Side-chain swaps in a minibinder against a Pasteurella multocida DNA repair protein

The target is a DNA repair protein from Pasteurella multocida, or possibly one domain of it.

Target sequence: MFIQNLNKEQQSAFLFLAQELIKADGTLEKAEVAILETLKQQTFPDTTEKEIALDKLPQVFNTKIATNSALLELIAIAHADEQYHENEKSLISTYAQAFNVNQDTLFLLETWVKKQIELSKEAMQLLNQ

Starting binder sequence: SQNFLSANLLNWQLKLLLIILYKKIKRVIKKIRKKRKEIKDGKGKSDKNKEEIKKLKAKLQELMPAAILVAQMSGDPRSYYKDFAWIYEVLYN

Predicted starting complex, target first:
């Protein structure tokens, strides 16, 4: 799990970024809360979201592994929806820029995530047989 | 070790599937609420909207057990029908 590549401070910042991404089109509802809780289950005990300014991301996520782990998780959340909205796309682009991740790297991360989502869809189809 | 990495990737894929299912459930609930509002406001064709709600509820009844199963497979503590009361409220209102 990529969240486990993060320390506790990085996990708290990641949860805030994920929360902003999940609620990009409105307020949190029961489904969004369920998604956030699914992410929290992968963090250290008692980890809660903590607001972070975007210009502070490189200071907190100070390794390539931490940066790419956080960004992979955010991309997965955004692409999990069949209707990948412009708000989510814009926020992922903003996060990549704030993380100092160039477009070639972002493309590789997004391509990998899309492959994983297709595998998950196949698994769901198999479960419905 | 490689076993740790393999187990972590599989668990991540199961949690991704759970997120996908929650987003599908959200979209179906949103459509039901929109149709109910249209009926309440006297907009559109009431009988057609009621029939669409019935189809959307059937979809929700399919998605909810799938989400519970995936939650159980991934070890999520919210993996029982009682943890999905917010979906039942939509089905039976």
């Amino acid at each position: 799990m990529f969240i486990q590549n993060l320390n506790k401070e990085q996990q708290s910042a990641f949860l805030f970024l994920a929360q902003e991404l999940i609620k990009a089109d409105g307020t949190l509802e029961k489904a969004e809360v369920a998604i956030l809780e699914t992410l929290k289950q992968q963090t250290f005990p008692d980890t809660t979201e903590k607001e972070i300014a975007l210009d502070k991301l490189p200071q907190v996520f100070n390794t390539k592994i931490a940066t790419n782990s956080a960004l992979l998780e955010l991309i997965a959340i955004a692409h999990a929806d069949e209707q990948y909205h412009e708000n989510e796309k814009s926020l992922i682009s903003t996060y990549a820029q704030a993380f100092n991740v160039n477009q070639d790297t972002l493309f590789l991360l997004e391509t990998w995530v899309k492959k994983q989502i297709e595998l998950s869809k196949e698994a769901m189809q198999l479960l419905n047989q | 070790s490689q076993n740790f990495l393999s187990a972590n990737l599989l668990n991540w894929q199961l949690k991704l599937l759970l997120i996908i299912l929650y987003k599908k459930i959200k979209r179906v609930i949103k459509k039901i609420r929109k149709k109910r509002k249209e009926i309440k406001d006297g907009k559109g064709k009431s009988d057609k909207n009621k029939e669409e709600i019935k189809k959307l509820k059937a979809k929700l009844q399919e998605l909810m057990p799938a989400a519970i199963l995936v939650a159980q497979m991934s070890g999520d503590p919210r993996s029982y029908y009682k943890d999905f009361a917010w979906i039942y409220e939509v089905l039976y209102n």

All structures here are computed, and every statement about binding comes from a predicted interface rather than a measurement.

Variant 1 makes the swaps Y22F and W86Y in the starting binder, the initial parent, and predicted binding is much weaker. In the parent, Y22 on helix 1 lies against target A34 and I35, while W86 on helix 3 covers target K30 and A31. The swaps remove a hydroxyl and shrink an aromatic ring, but the variant cannot be placed reliably on the target, so the loss cannot be traced to particular contacts.

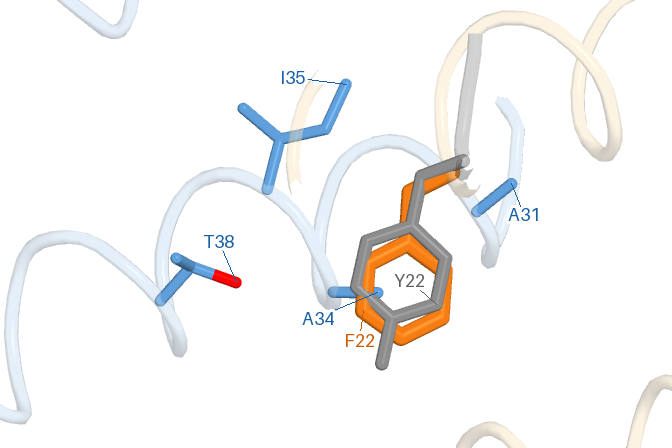
Y22F near target A31, A34, I35 and T38, with the old side chain gray, the new one orange and target residues blue. Here and below, any dashes link polar atoms that lie close in one sampled model; some don't hold up in repeat predictions, and the text doesn't count them.

Variant 2 combines I19V and V70I, and the modelled interaction gets weaker. Binder V19 still meets target I35, as the isoleucine did, and I70 on helix 2 gains a contact with target M124. The shorter valine may fill its hydrophobic site less well, though the contacts show no clear cause. The parent stays.

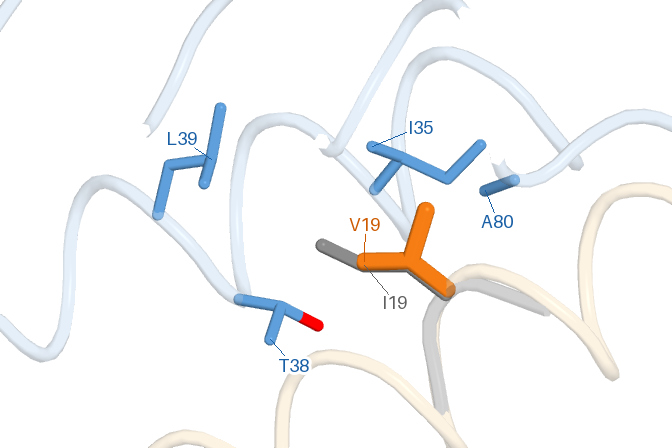
I19V with target I35, T38, L39 and A80.

With L21Q and K24M, variant 3 shows essentially no change in predicted binding and is not adopted. Binder L21 rests on target M124, which the polar glutamine only grazes. Methionine gives up the salt bridge from binder K24 to target E82, and binder R27 loses its bridge to target D81. These contacts appear dispensable here, perhaps because exposed charges are nearly as well satisfied by water.

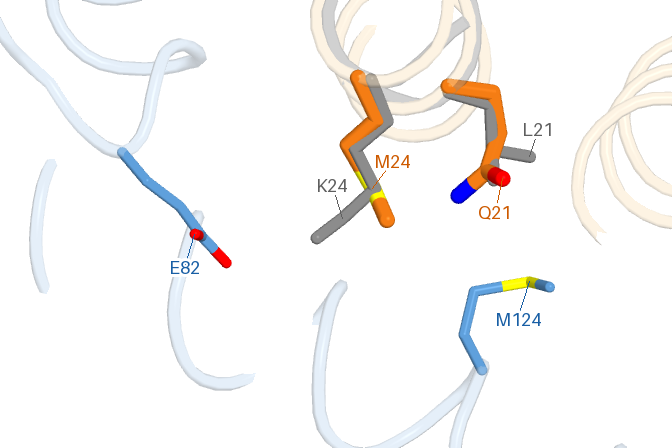
K24M and L21Q with target E82 and M124.

Variant 4 carries K15Q and R78F, and its predicted binding is weaker. Binder Q15 keeps the lysine's contact with target T38, loses Q42 and gains a hydrogen bond to E73. The larger change is in the binder loop, where R78 lies along target A34 and E37 and hydrogen-bonds to T38 and the A34 backbone. Phenylalanine cannot donate those bonds and finds no lasting contact, which plausibly contributes to the loss.

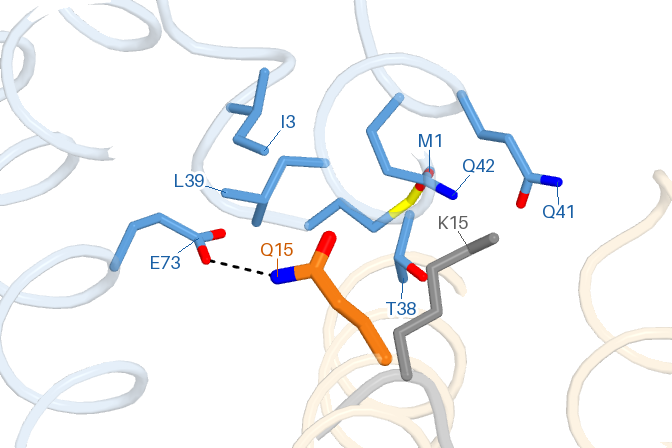
K15Q among target residues including T38, Q41, Q42 and E73.

For variant 5, L16M with R78K, the modelled interaction gets much weaker. Binder M16 retains the leucine's contacts with target A76 and I117 but not Q116. Binder K78 keeps a positive charge yet makes none of the arginine's contacts. This suggests that the site needs the reach and hydrogen-bonding geometry of a guanidinium group, although the methionine may share the cost.

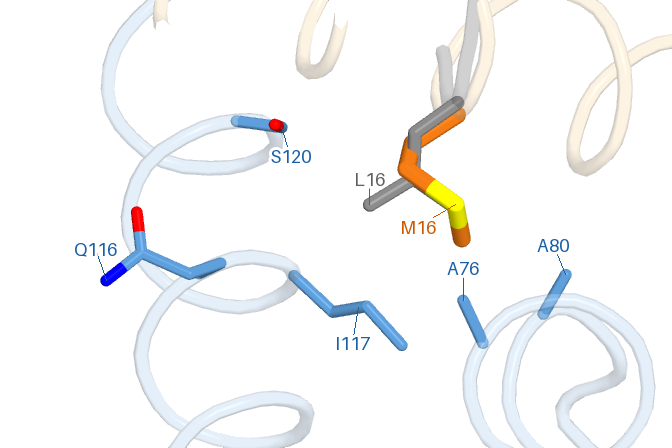
L16M with target A76, A80, Q116, I117 and S120.

Variant 6 introduces L17F and L18F, and predicted binding is much weaker. In the parent, binder L17 sits against target S120 and M124, and L18 brushes target T38. Adjacent phenyl rings may be too bulky for helix 1 to seat properly, but the modelled complex is too uncertain to confirm a clash.

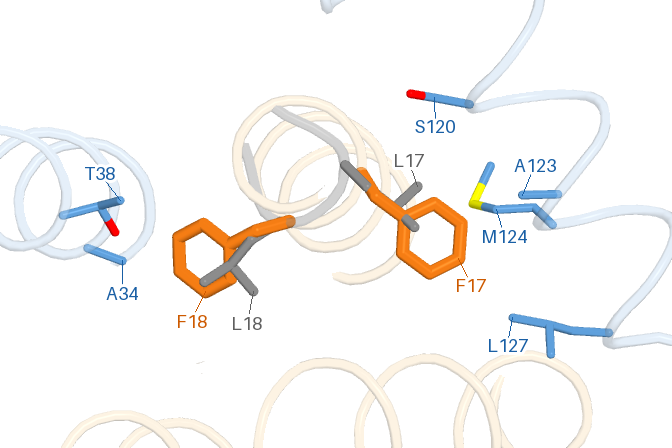
L17F and L18F with target residues including T38, S120 and M124.

Variant 7 pairs Q13L with K30L, and the modelled interaction gets much stronger. Binder position 13 trades a hydrogen bond to target Q116 for nonpolar contact with the same residue. Binder L30 lightly touches target T27 and L28, where the lysine had no steady partner. Along helix 1, K15 gains a hydrogen bond to target Q41, I19 reaches target L39, and K26 bonds to the backbone of target I22, while contacts with target W112, Q116 and S120 are lost by binder L9, L16 and L17, respectively. The leucines may let the helix settle better by offering hydrophobic surface, but their separate contributions are unknown. This variant becomes the parent.

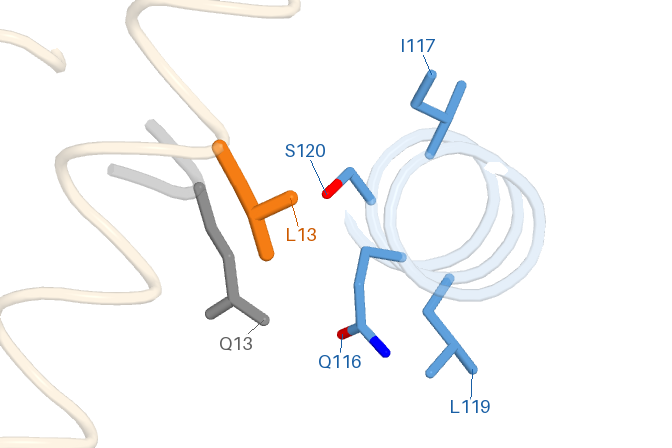
Q13L with target Q116, I117, L119 and S120.

In variant 8, L69N and M73F leave predicted binding about the same. On binder helix 2, N69 only skims target M124 and N128, as the leucine did, and F73 takes over the methionine's contact with M124. That patch seems to accept either hydrophobic side chain. A new salt bridge from binder R27 to target E88 brings no evident net gain, and the parent is retained.

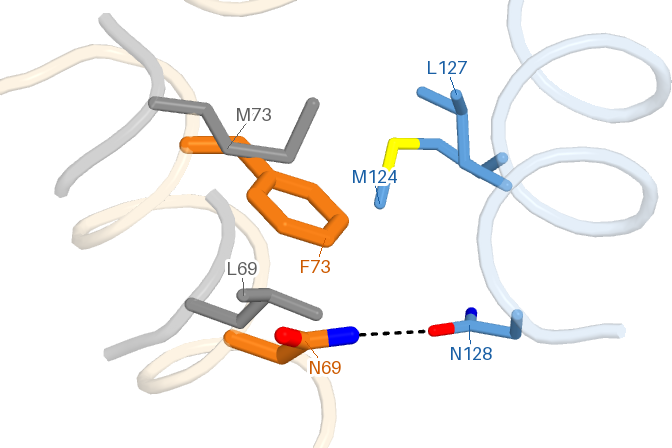
M73F and L69N with target M124, L127 and N128.

Variant 9 has I29L and W86Y, and predicted binding is much weaker. Binder position 29 touches target L28 with either side chain. Binder Y86 still meets target K30 but loses A31, which the broader indole also covers. Variant 1 shares this swap and a similarly large loss, so tryptophan probably suits the patch better, though neither variant tests it alone.

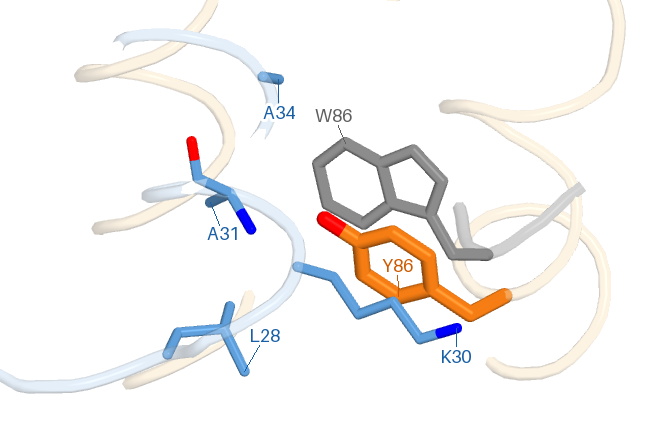
W86Y with target L28, K30, A31 and A34.

When variant 10 applies R27K and R78L, the modelled interaction gets much weaker. Binder K27 preserves the arginine's salt bridge to target D81. Binder L78 is short and nonpolar, and both the hydrogen bonds and the packing around target A34, E37 and T38 disappear. The loop swap is therefore the likelier cause.

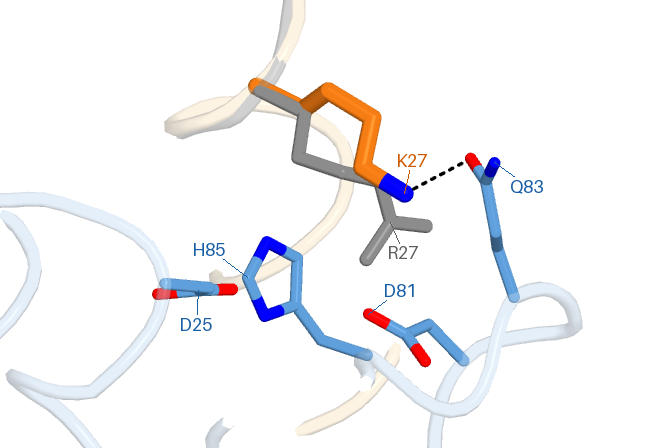
R27K with target D25, D81, Q83 and H85.

Variant 11 brings together Y22F and R33F, with much weaker predicted binding. Binder F22 keeps the tyrosine's contacts with target A34 and I35, and F33 settles against target L28, which the arginine hardly reached. Elsewhere, binder D76 loses its hydrogen bond to target Q41, while Y80 gains one to target T38. The contacts do not explain so large a drop, but the recurrence of Y22F from variant 1 hints that the hydroxyl matters.

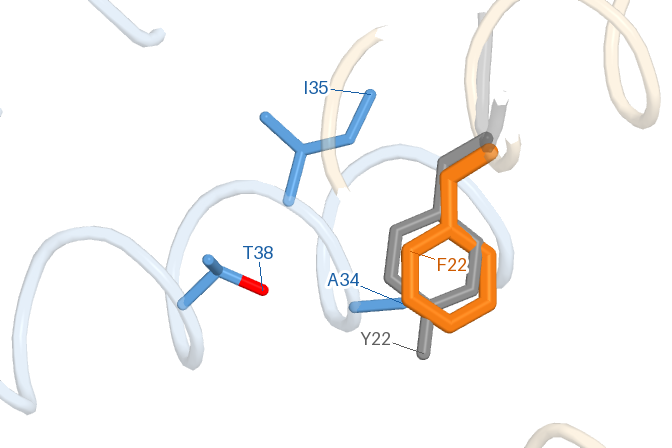
Y22F with target A34, I35 and T38.

The swaps in variant 12 are L30I and D76N, and the modelled interaction gets weaker. Binder I30 lies against target G26 and L28, closer contact than the leucine made. In the binder loop, N76 keeps the aspartate's hydrogen bond to target Q41 and adds one to T38. Binder K15 exchanges its bond to target Q41 for bonds to Q42 and E73. These added contacts do not account for the result; the lost negative charge or the lower helix propensity of isoleucine might.

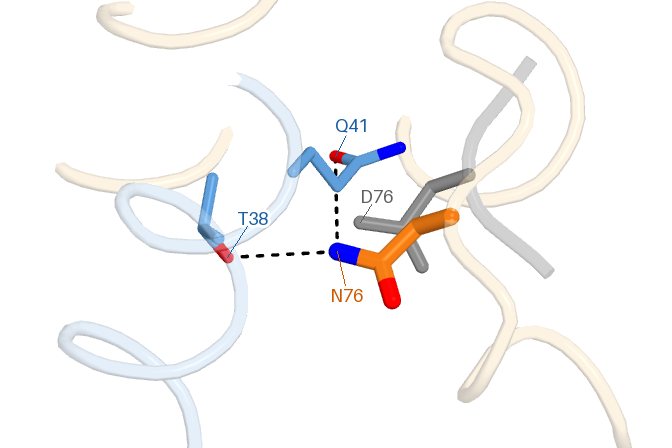
D76N with target T38 and Q41.

Variant 13 contains V70F and D76Y, and predicted binding is weaker. Binder F70 makes fuller contact with target M124 than the valine does. Binder Y76 leans on target Q41 without the aspartate's hydrogen bond, and the bonds from binder K15 to Q41 and from R78 to the target A34 backbone also go. The extra bulk may disturb this polar cluster.

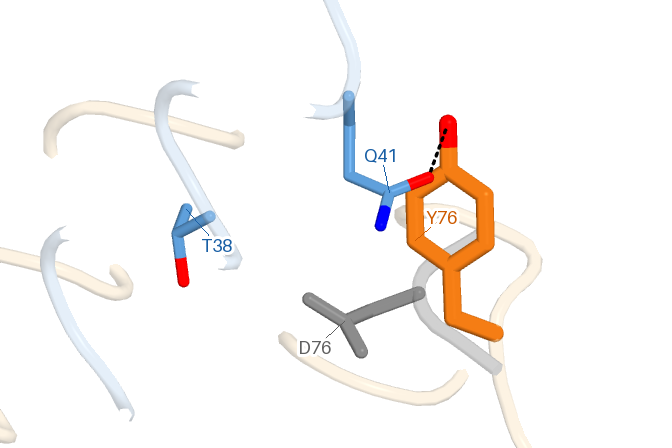
D76Y with target T38 and Q41.

With I20V and P77M in variant 14, the modelled interaction gets weaker. Binder I20 spans target A80 and I117, whereas the shorter valine loses I117 and touches A80 and D81. Binder M77 gives up the proline's light contact with target Q41, and neighboring R78 loses its bond to the target A34 backbone. Poorer hydrophobic filling and a more flexible loop are both plausible causes.

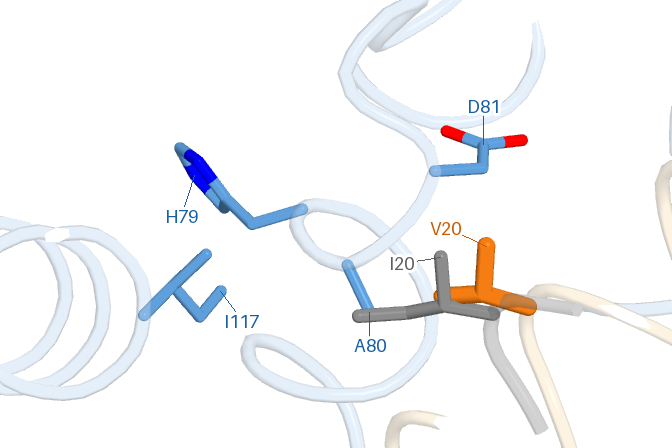
I20V with target H79, A80, D81 and I117.

Variant 15 substitutes Y22R and R78Q, and its predicted binding is much weaker. Both of the original binder residues bear on target A34. One swap puts a charge where an aromatic ring met a nonpolar surface, and the other shortens the loop's hydrogen-bond donor. Either could be costly, but no dependable bound arrangement emerges to show the new contacts.

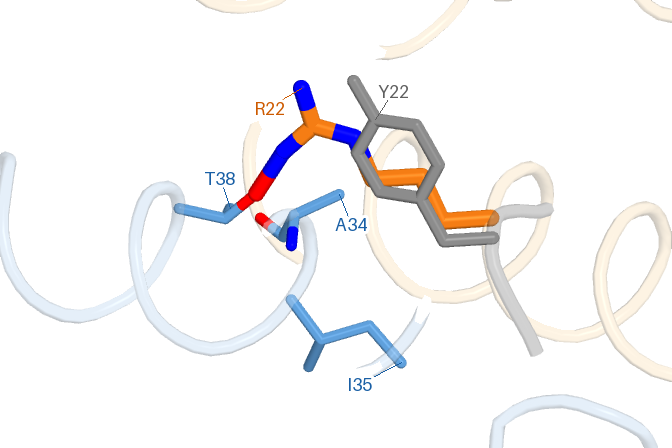
Y22R with target A34, I35 and T38.

Variant 16, with K15N and R36K, leaves the modelled interaction about unchanged, and the parent stands. Binder N15 keeps the lysine's contacts with target T38 and Q42 but drops the hydrogen bond to Q41. Binder position 36 has no steady target contact either way. Position 15 thus seems not to need a charge, which points further toward R78F as the problem in variant 4.

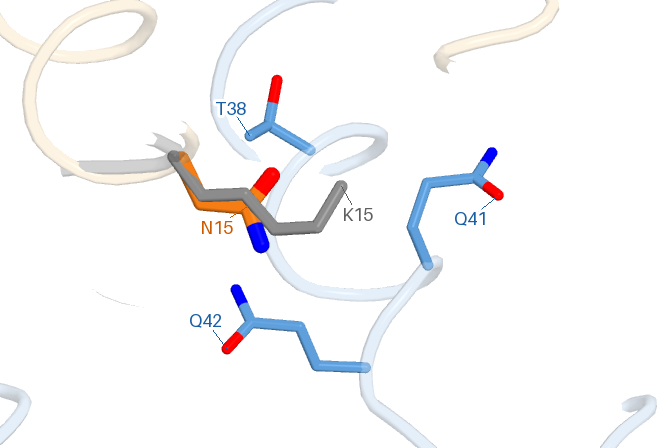
K15N with target T38, Q41 and Q42.

Variant 17 combines L18V with R78Q, and predicted binding is weaker. Binder V18 sits more firmly against target T38 than the leucine does. Binder Q78, although able to donate hydrogen bonds, makes none of the arginine's contacts, and D76 loses its bond to target Q41. Glutamine is probably too short to hold the loop against the target.

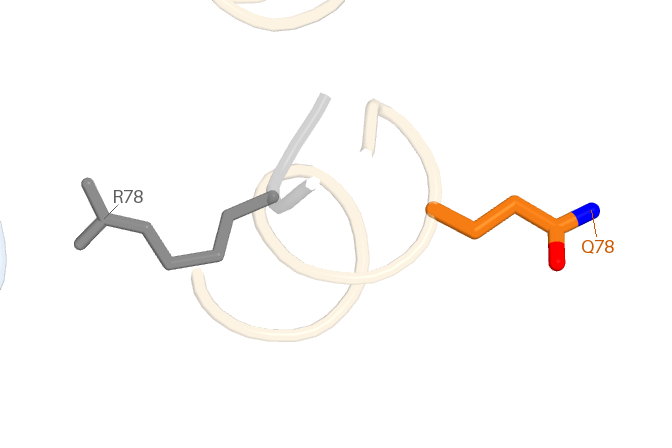
R78Q, with the old binder superimposed on the new pose and no target residue close enough to be drawn.

Variant 18 introduces L9H and L69Q, and the modelled interaction gets stronger. Binder H9 keeps the leucine's contact with target M1 and adds a hydrogen bond to Q116. Binder Q69 hydrogen-bonds to target N128, which leucine and the shorter asparagine of variant 8 only skim. Binder L13 also reaches target L119, and K23 trades its contact with target A80 for a salt bridge to D81. Polar groups that reach partners at the interface edges are a likely explanation, though the swaps are not tested separately. Both are kept.

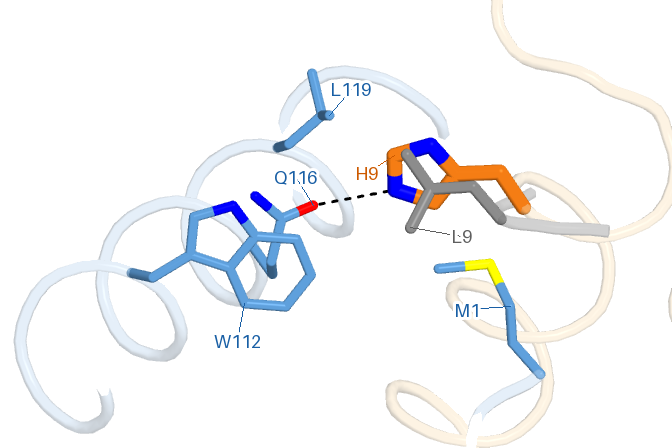
L9H with target M1, W112, Q116 and L119.

Variant 18 is the best design overall. It carries L9H, Q13L, K30L and L69Q, its modelled interface is confident, and its predicted binding is much stronger than that of the starting binder.

Final binder sequence: SQNFLSANHLNWLLKLLLIILYKKIKRVILKIRKKRKEIKDGKGKSDKNKEEIKKLKAKLQELMPAAIQVAQMSGDPRSYYKDFAWIYEVLYN

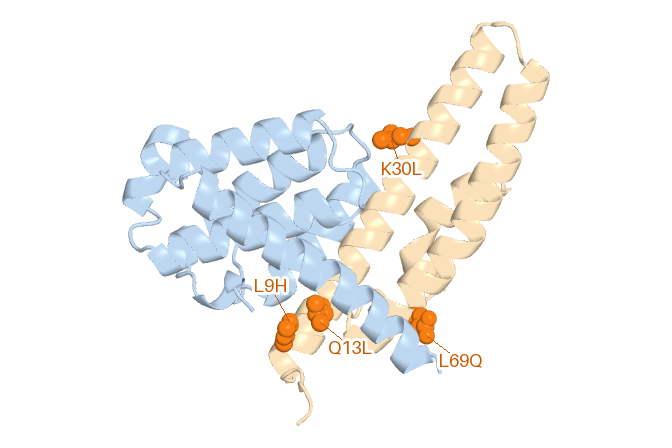
The final complex, with the target pale blue, the binder pale orange and side chains that differ from the start as orange spheres.

The predictions favor a binder whose first helix presents a hydrophobic face made of W12, L13, L16, L17, I19, I20 and Y22. This face meets target I35, L39, A76, A80, W112 and the stretch from Q116 to M124. Toward the helix's far end, binder K23, K26 and R27 pair with target D25, E32, D81 and E88, and leucine at position 30 belongs to the most favorable swap pair. W12, K23 and K26 are never swapped, so their importance rests on contacts alone. Beyond that helix, the models favor an arginine at binder 78 to bond with target T38 and the A34 backbone, an aspartate at 76 beside target Q41, and a tryptophan at 86 over target K30 and A31. At the edges, they favor histidine at binder 9 and glutamine at 69, which reach target Q116 and N128.

Binder positions 15, 21, 24, 36 and 73 appear more tolerant. The predictions disfavor variants that replace R78, Y22, W86 or D76, shorten I19 or I20, enlarge V70, or put phenylalanines at 17 and 18. Because every swap is made alongside another, these preferences are inferences, best supported at position 78, where each replacement tried accompanies weaker predicted binding.